A protein surface that mixes positive charge with exposed hydrocarbon asks two things of a binder: to accommodate flexible charged side chains and to cover the nonpolar ground between them. The site considered here, on a DUF2726 domain-containing protein from Aeromonas, is such a surface, and the binder is an 82-residue miniprotein. All structures and changes in binding come from a computational model that evaluates predicted interfaces, and none is measured.

The target sequence is MVFGMKNNNKKSAYISSVPLNPLEMVFLNWIFESVPGRVVFPKIKLTDFVKQNQAAGGIVGPARAKLNSFLFLEECCVDFLICDSSFNPICAIDLVGNKDGRSKTHERRKARALIEAGIRHAIIDPRGNPEEKKGLIRNFSK

The starting binder is SLSELEGDVDLSNPEEIEAVLQDLVEQGVVDLEGDANIFKFILEASERGDVEEVMYLLKVLLDPDDDEGVVEIIRRVQAAAQ

The two are predicted to dock like this:
Amino acid sequence: MVFGMKNNNKKSAYISSVPLNPLEMVFLNWIFESVPGRVVFPKIKLTDFVKQNQAAGGIVGPARAKLNSFLFLEECCVDFLICDSSFNPICAIDLVGNKDGRSKTHERRKARALIEAGIRHAIIDPRGNPEEKKGLIRNFSK
Amino acid sequence: SLSELEGDVDLSNPEEIEAVLQDLVEQGVVDLEGDANIFKFILEASERGDVEEVMYLLKVLLDPDDDEGVVEIIRRVQAAAQ
Repeated sequence: MVFGMKNNNKKSAYISSVPLNPLEMVFLNWIFESVPGRVVFPKIKLTDFVKQNQAAGGIVGPARAKLNSFLFLEECCVDFLICDSSFNPICAIDLVGNKDGRSKTHERRKARALIEAGIRHAIIDPRGNPEEKKGLIRNFSK
Repeated sequence: SLSELEGDVDLSNPEEIEAVLQDLVEQGVVDLEGDANIFKFILEASERGDVEEVMYLLKVLLDPDDDEGVVEIIRRVQAAAQ
């Protein structure tokens, strides 16, 4: 077929891109293999699944003051969110190296928000022994 | 660091970790109700023997200026409990 062989995209304003890097794609497959009954969302914003608790009895405390800025949550994402079959969040995973541009305090505030919401947070290096990484995925997804 | 704290408390011993968390609450460093989920996760990690996770969660809980700040805070509250 002569026509339709290739569109060179020289005039297209937009092109498609693979949404995950190679290590993220490998890790996503490990999630599928490790916890096949779970739902997973790669690269999800915290505001999609974490909300300020307006009904909380305590209004002000050191930890809650650090989380009072809703704008902070809008800047946060996780590499993977693992949910149960009803889409309830269980565990959020960040890969080593994906957050190198963020301060320790920023990442601790993010982790605290997740944990206060009852969501486990794991930082996992995707390099090394795959069976060890799959074990970590299973442990945090329980 | 993990090695420095292991001289003061066994991170893989949930009873010792629970005592540290109780001392932190008593000294007003942390909030029992507001920090309940992180206490739960710390104790669960300690029960599994995952000392690196225990240390990570302690850093999230205490947010020290440096890694040695966790050790200093814990030593202070343990001494005050005497």

The binder's second and third helices face a target helix bearing Arg108, Ala111, Arg112 and Ile115, and the adjoining strand bearing Arg120, His121 and Ile123. Each round mutates one binder residue in the parent sequence, the best design up to that point.

The predicted effect of the first mutation, Pro64Tyr, is that binding gets neither stronger nor weaker. Proline, in the loop after the third helix, hydrogen-bonds through its backbone to target Arg108, whereas tyrosine only grazes that residue. Binder Asp65 gains a salt bridge to Arg108 while binder Asn37 loses hold of target Ile115, and such changes may cancel. Proline stays.

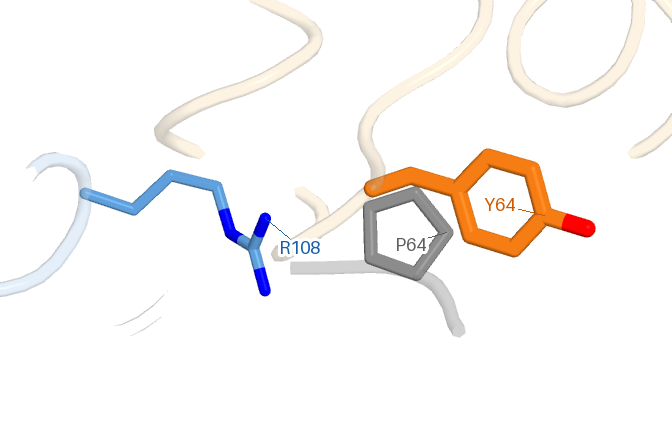
Pro64Tyr is shown near target Arg108, with the old side chain gray, the new one orange and target residues blue. These views use one predicted model apiece and draw its polar contacts as dashes; some don't hold up in repeat predictions, and the text doesn't count them.

By the model's reckoning, the Phe41His variant is a weaker binder than the parent sequence. From the second helix, phenylalanine lies against target Ile115, Gly118, Ile119 and Arg120; with histidine, no reliable placement emerges. A smaller, more polar ring probably suits this largely nonpolar patch less well, and phenylalanine is kept.

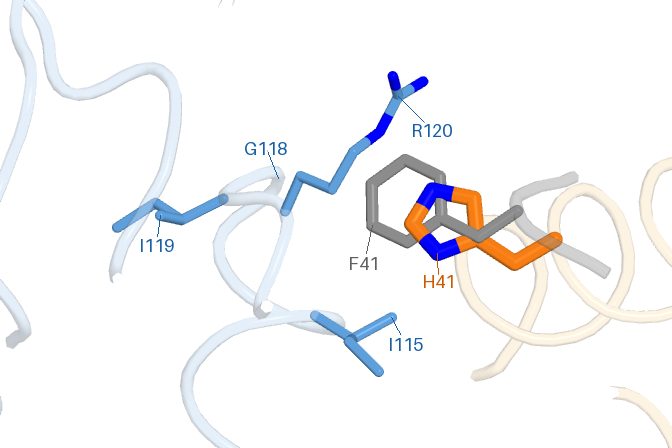
Phe41His is shown with target Ile115, Gly118, Ile119 and Arg120.

When Val60Ile is modeled, the complex is stabilized. Valine in the third helix touches target Ala111 and Arg112, and isoleucine, one carbon larger, also reaches Arg108 and Ile115. Fuller coverage may help in this setting, although binder Arg48 and Asp50 also gain hydrogen bonds to target Asn139. Ile60 enters the parent sequence.

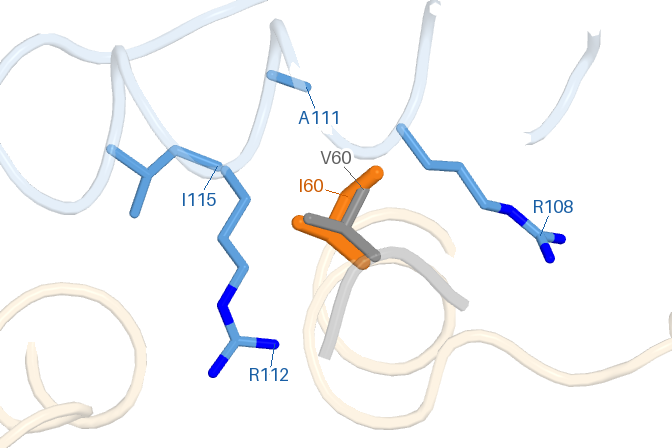
Val60Ile is shown with target Arg108, Ala111, Arg112 and Ile115.

Incorporating Tyr56Glu is expected to reduce affinity sharply. This third-helix tyrosine hydrogen-bonds to target His121 and rests against both His121 and Ile123, while the glutamate variant cannot be positioned with confidence. Glutamate can accept hydrogen bonds but presumably cannot replace a ring carrying a hydroxyl, so the mutation is discarded.

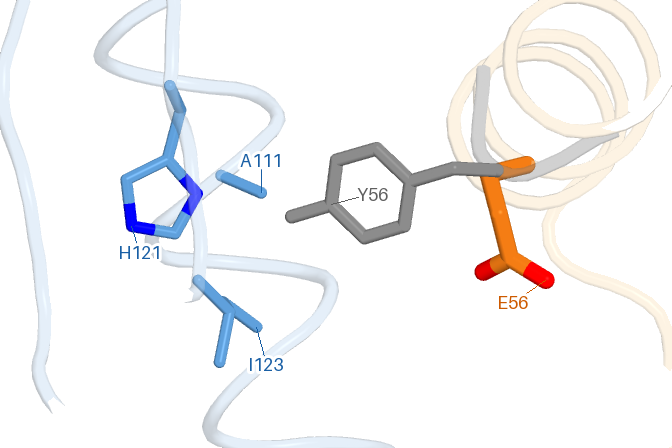
Tyr56Glu is shown with target Ala111, His121 and Ile123.

The predicted effect of Pro64Val is stronger binding. Valine gives up proline's backbone hydrogen bond and packing with target Arg108, and binder Asp65 forms a salt bridge to that arginine. The same bridge appears with Tyr64 without benefit, so the contacts alone do not explain the gain. Val64 is carried forward alongside Ile60.

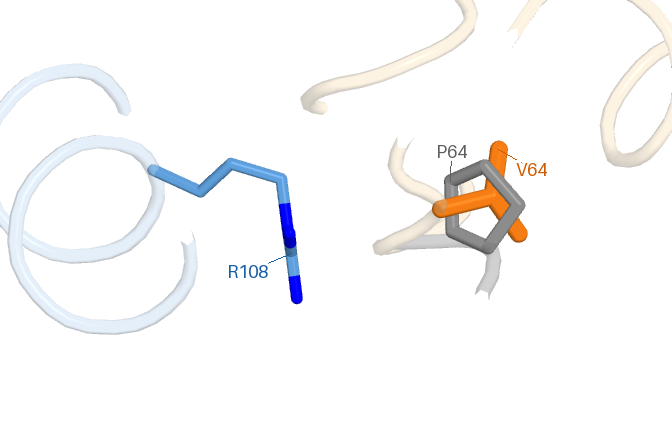
Pro64Val is shown near target Arg108.

By the model's reckoning, Glu4Ile binds about as well as the parent sequence. Neither residue, in a loop near the binder's amino terminus, makes lasting contact with the target, which probably explains why exchanging charge for hydrocarbon matters little. Glutamate remains.

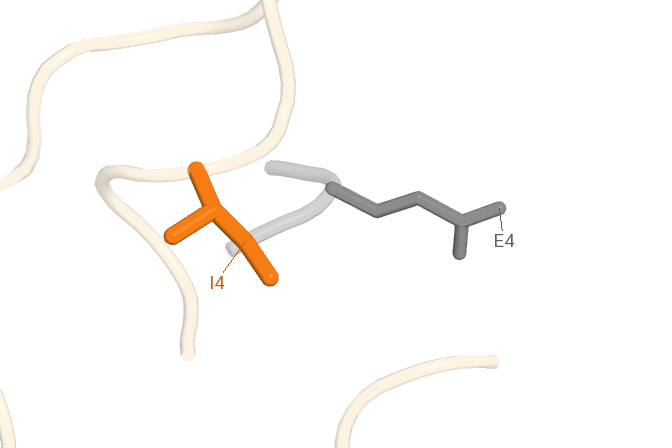
Glu4Ile is shown with the old binder superposed on the new pose and no target residue near enough to draw.

When Arg48Lys is modeled, the complex is greatly destabilized. Both side chains, on the second helix, hydrogen-bond to target Asn139 and sit near the like charge of Arg120. The unchanged contacts offer no explanation, although arginine's broad, flat guanidinium group may provide something that lysine's amine cannot. Arginine is retained.

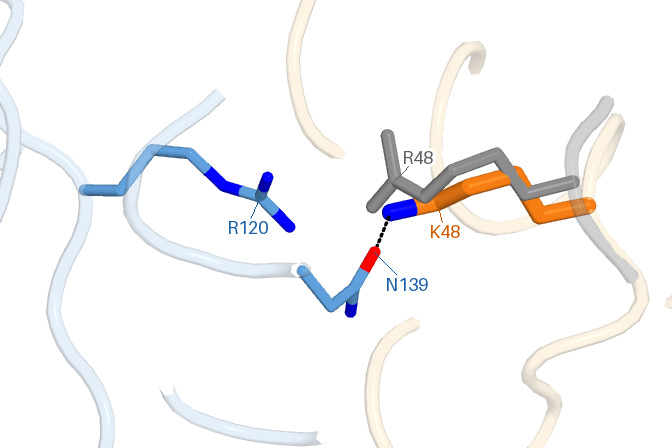
Arg48Lys is shown with target Arg120 and Asn139.

Incorporating Asp67Glu is predicted to leave affinity essentially unaltered. The mutation lengthens an acidic side chain in the fourth helix, where neither version engages the target consistently. The parent sequence stands.

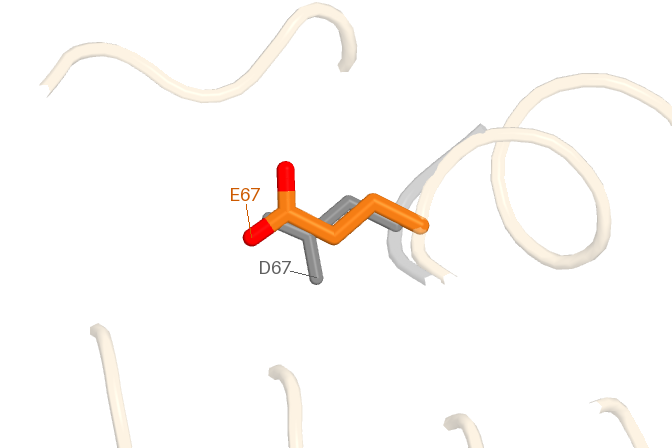
Asp67Glu is shown with no target residue close enough to appear.

The computed effect of Arg48Ile is much weaker binding. Isoleucine removes the like charge beside target Arg120, but also loses the hydrogen bond to Asn139 and finds no stable partner. Arg120 meanwhile trades its salt bridge with binder Glu53 for one with Glu44. Taken with the lysine result, this suggests a need for arginine itself, which again stays.

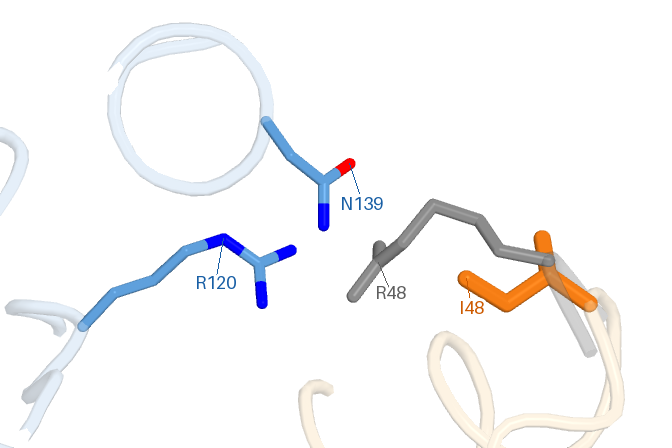
Arg48Ile is shown with target Arg120 and Asn139.

By the model's reckoning, Asp65Leu is a far weaker binder than the parent sequence. The loop aspartate lies against target Lys104 and forms a salt bridge with Arg108. Leucine touches both but complements neither charge, so the lost ion pair is the probable cause. The mutation is dropped.

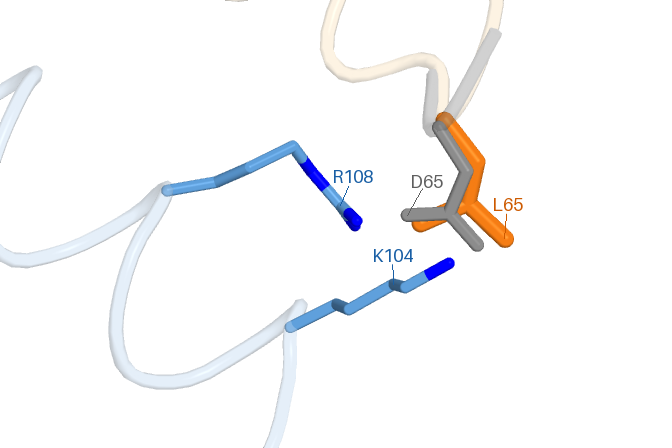
Asp65Leu is shown with target Lys104 and Arg108.

When Tyr56Phe is modeled, the complex is severely destabilized. Removing only the hydroxyl costs the hydrogen bond to target His121 and the packing against Ile123, leaving the ring to brush Ala111, Ile115 and His121. The hydroxyl appears to anchor the ring; since neither glutamate nor phenylalanine substitutes, both features probably matter. Tyrosine is kept.

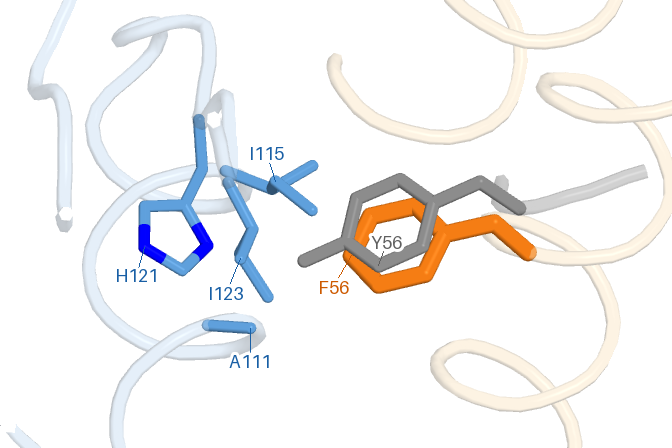
Tyr56Phe is shown with target Ala111, Ile115, His121 and Ile123.

Incorporating Asp63Trp is expected to lower affinity substantially. This loop aspartate forms a salt bridge with target Arg108, and the tryptophan variant yields no trustworthy arrangement. A bulky, neutral ring is plausibly a poor exchange for a small anion among basic residues, and aspartate remains.

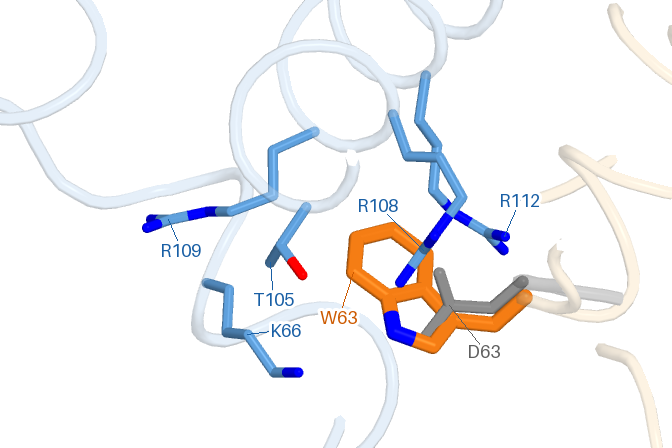
Asp63Trp is shown with target Lys66, Thr105, Arg108, Arg109 and Arg112.

The expected effect of Leu61Pro is a steep fall in binding. Leucine's backbone, late in the third helix, hydrogen-bonds to target Arg112, which proline scarcely contacts, and binder Ile60 also loses its packing against Arg108. Proline lacks an amide hydrogen and restricts the backbone, so it may distort this turn. It is not adopted.

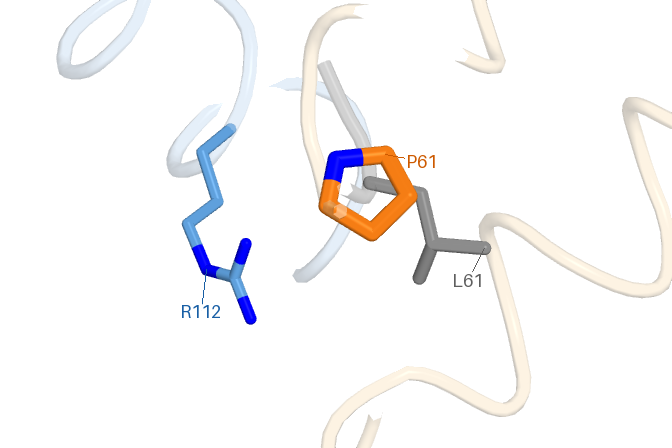
Leu61Pro is shown near target Arg112.

By the model's reckoning, Ile38Phe is a much stronger binder than the parent sequence. Isoleucine in the second helix contacts target Ile115, whereas phenylalanine spans both Ile115 and Arg112. Binder Ile60 regains contact with Ile115, though it loses a backbone hydrogen bond to Arg112. An aromatic face can lie against both hydrocarbon and an arginine side chain, which probably accounts for the gain. Phe38 joins Ile60 and Val64 in the parent sequence.

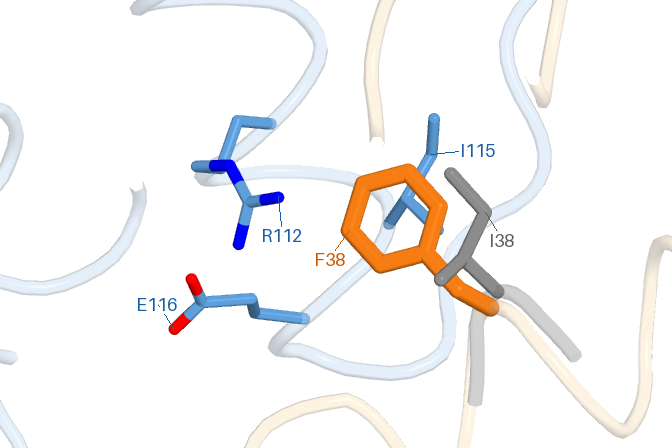
Ile38Phe is shown with target Arg112, Ile115 and Glu116.

When Glu53Ala is modeled, the complex becomes far less stable. From the third helix, glutamate forms a salt bridge with target Arg120 and leans on Phe140; alanine loses the bridge and hardly reaches the ring. Binder Glu44 pairs with Arg120 instead, apparently without making up the loss. Glu53 is retained.

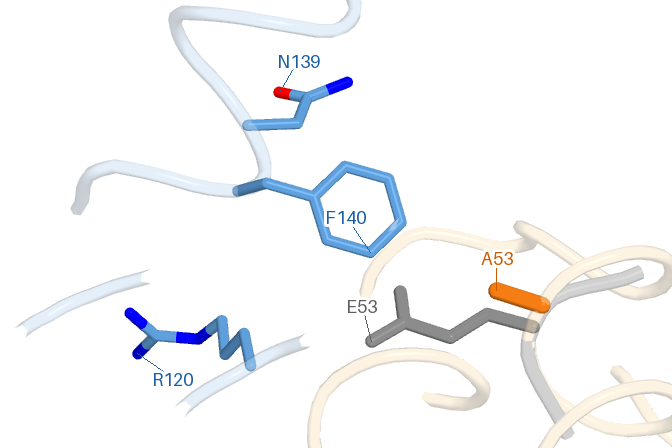
Glu53Ala is shown with target Arg120, Asn139 and Phe140.

Incorporating Phe38Glu is predicted to reduce affinity greatly. Glutamate still touches target Ile115 and replaces the ring's packing against Arg112 with a salt bridge, but it brings negative charge close to Glu116. That repulsion and the loss of nonpolar surface probably outweigh the new ion pair, so phenylalanine stays.

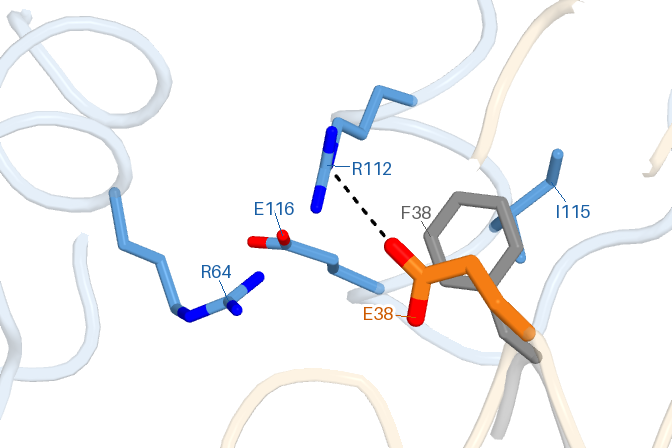
Phe38Glu is shown with target Arg64, Arg112, Ile115 and Glu116.

The predicted effect of the reversion Ile60Val is that binding hardly changes. Valine keeps target Ala111 and Arg112 but gives up Arg108 and Ile115. The earlier advantage of isoleucine therefore seems to depend on context, perhaps because Phe38 now also covers Ile115, although Val64 has arrived in the meantime too. The parent sequence keeps isoleucine.

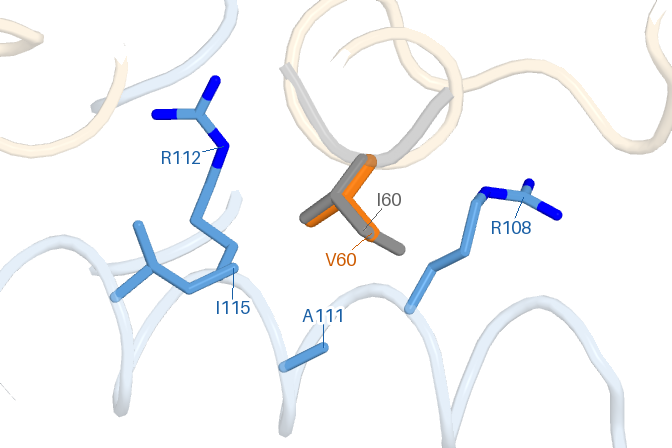
Ile60Val is shown with target Arg108, Ala111, Arg112 and Ile115.

The best design overall carries Ile38Phe, Val60Ile and Pro64Val. Its interface is modeled with confidence, and it is predicted to bind far more strongly than the starting binder.

Its sequence is SLSELEGDVDLSNPEEIEAVLQDLVEQGVVDLEGDANFFKFILEASERGDVEEVMYLLKILLDVDDDEGVVEIIRRVQAAAQ

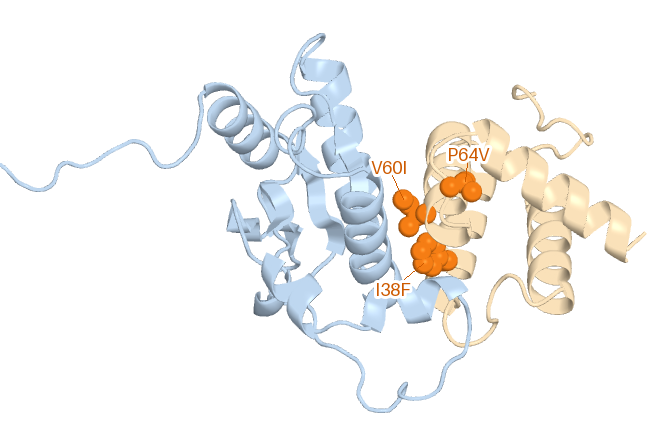
The final complex is shown with the target pale blue, the binder pale orange and side chains differing from the start as orange spheres.

For this target, the predictions favor a nonpolar center around its Ile115, covered by phenylalanines at binder positions 38 and 41 and a branched aliphatic residue, isoleucine or valine, at 60. Around that center they favor specific polar partners on the binder: Tyr56 with its hydroxyl for target His121, Glu53 for Arg120, and Asp63 and Asp65 for Arg108. They also prefer arginine at 48 and valine at 64, for reasons the contacts leave open, while positions 4 and 67 appear indifferent to the changes tried. They weigh against polar replacements for the aromatic rings, neutral replacements for the paired acids, and proline at 61, where the backbone meets target Arg112. Even a salt bridge is disfavored at 38, where it displaces aromatic packing and puts an acid beside target Glu116.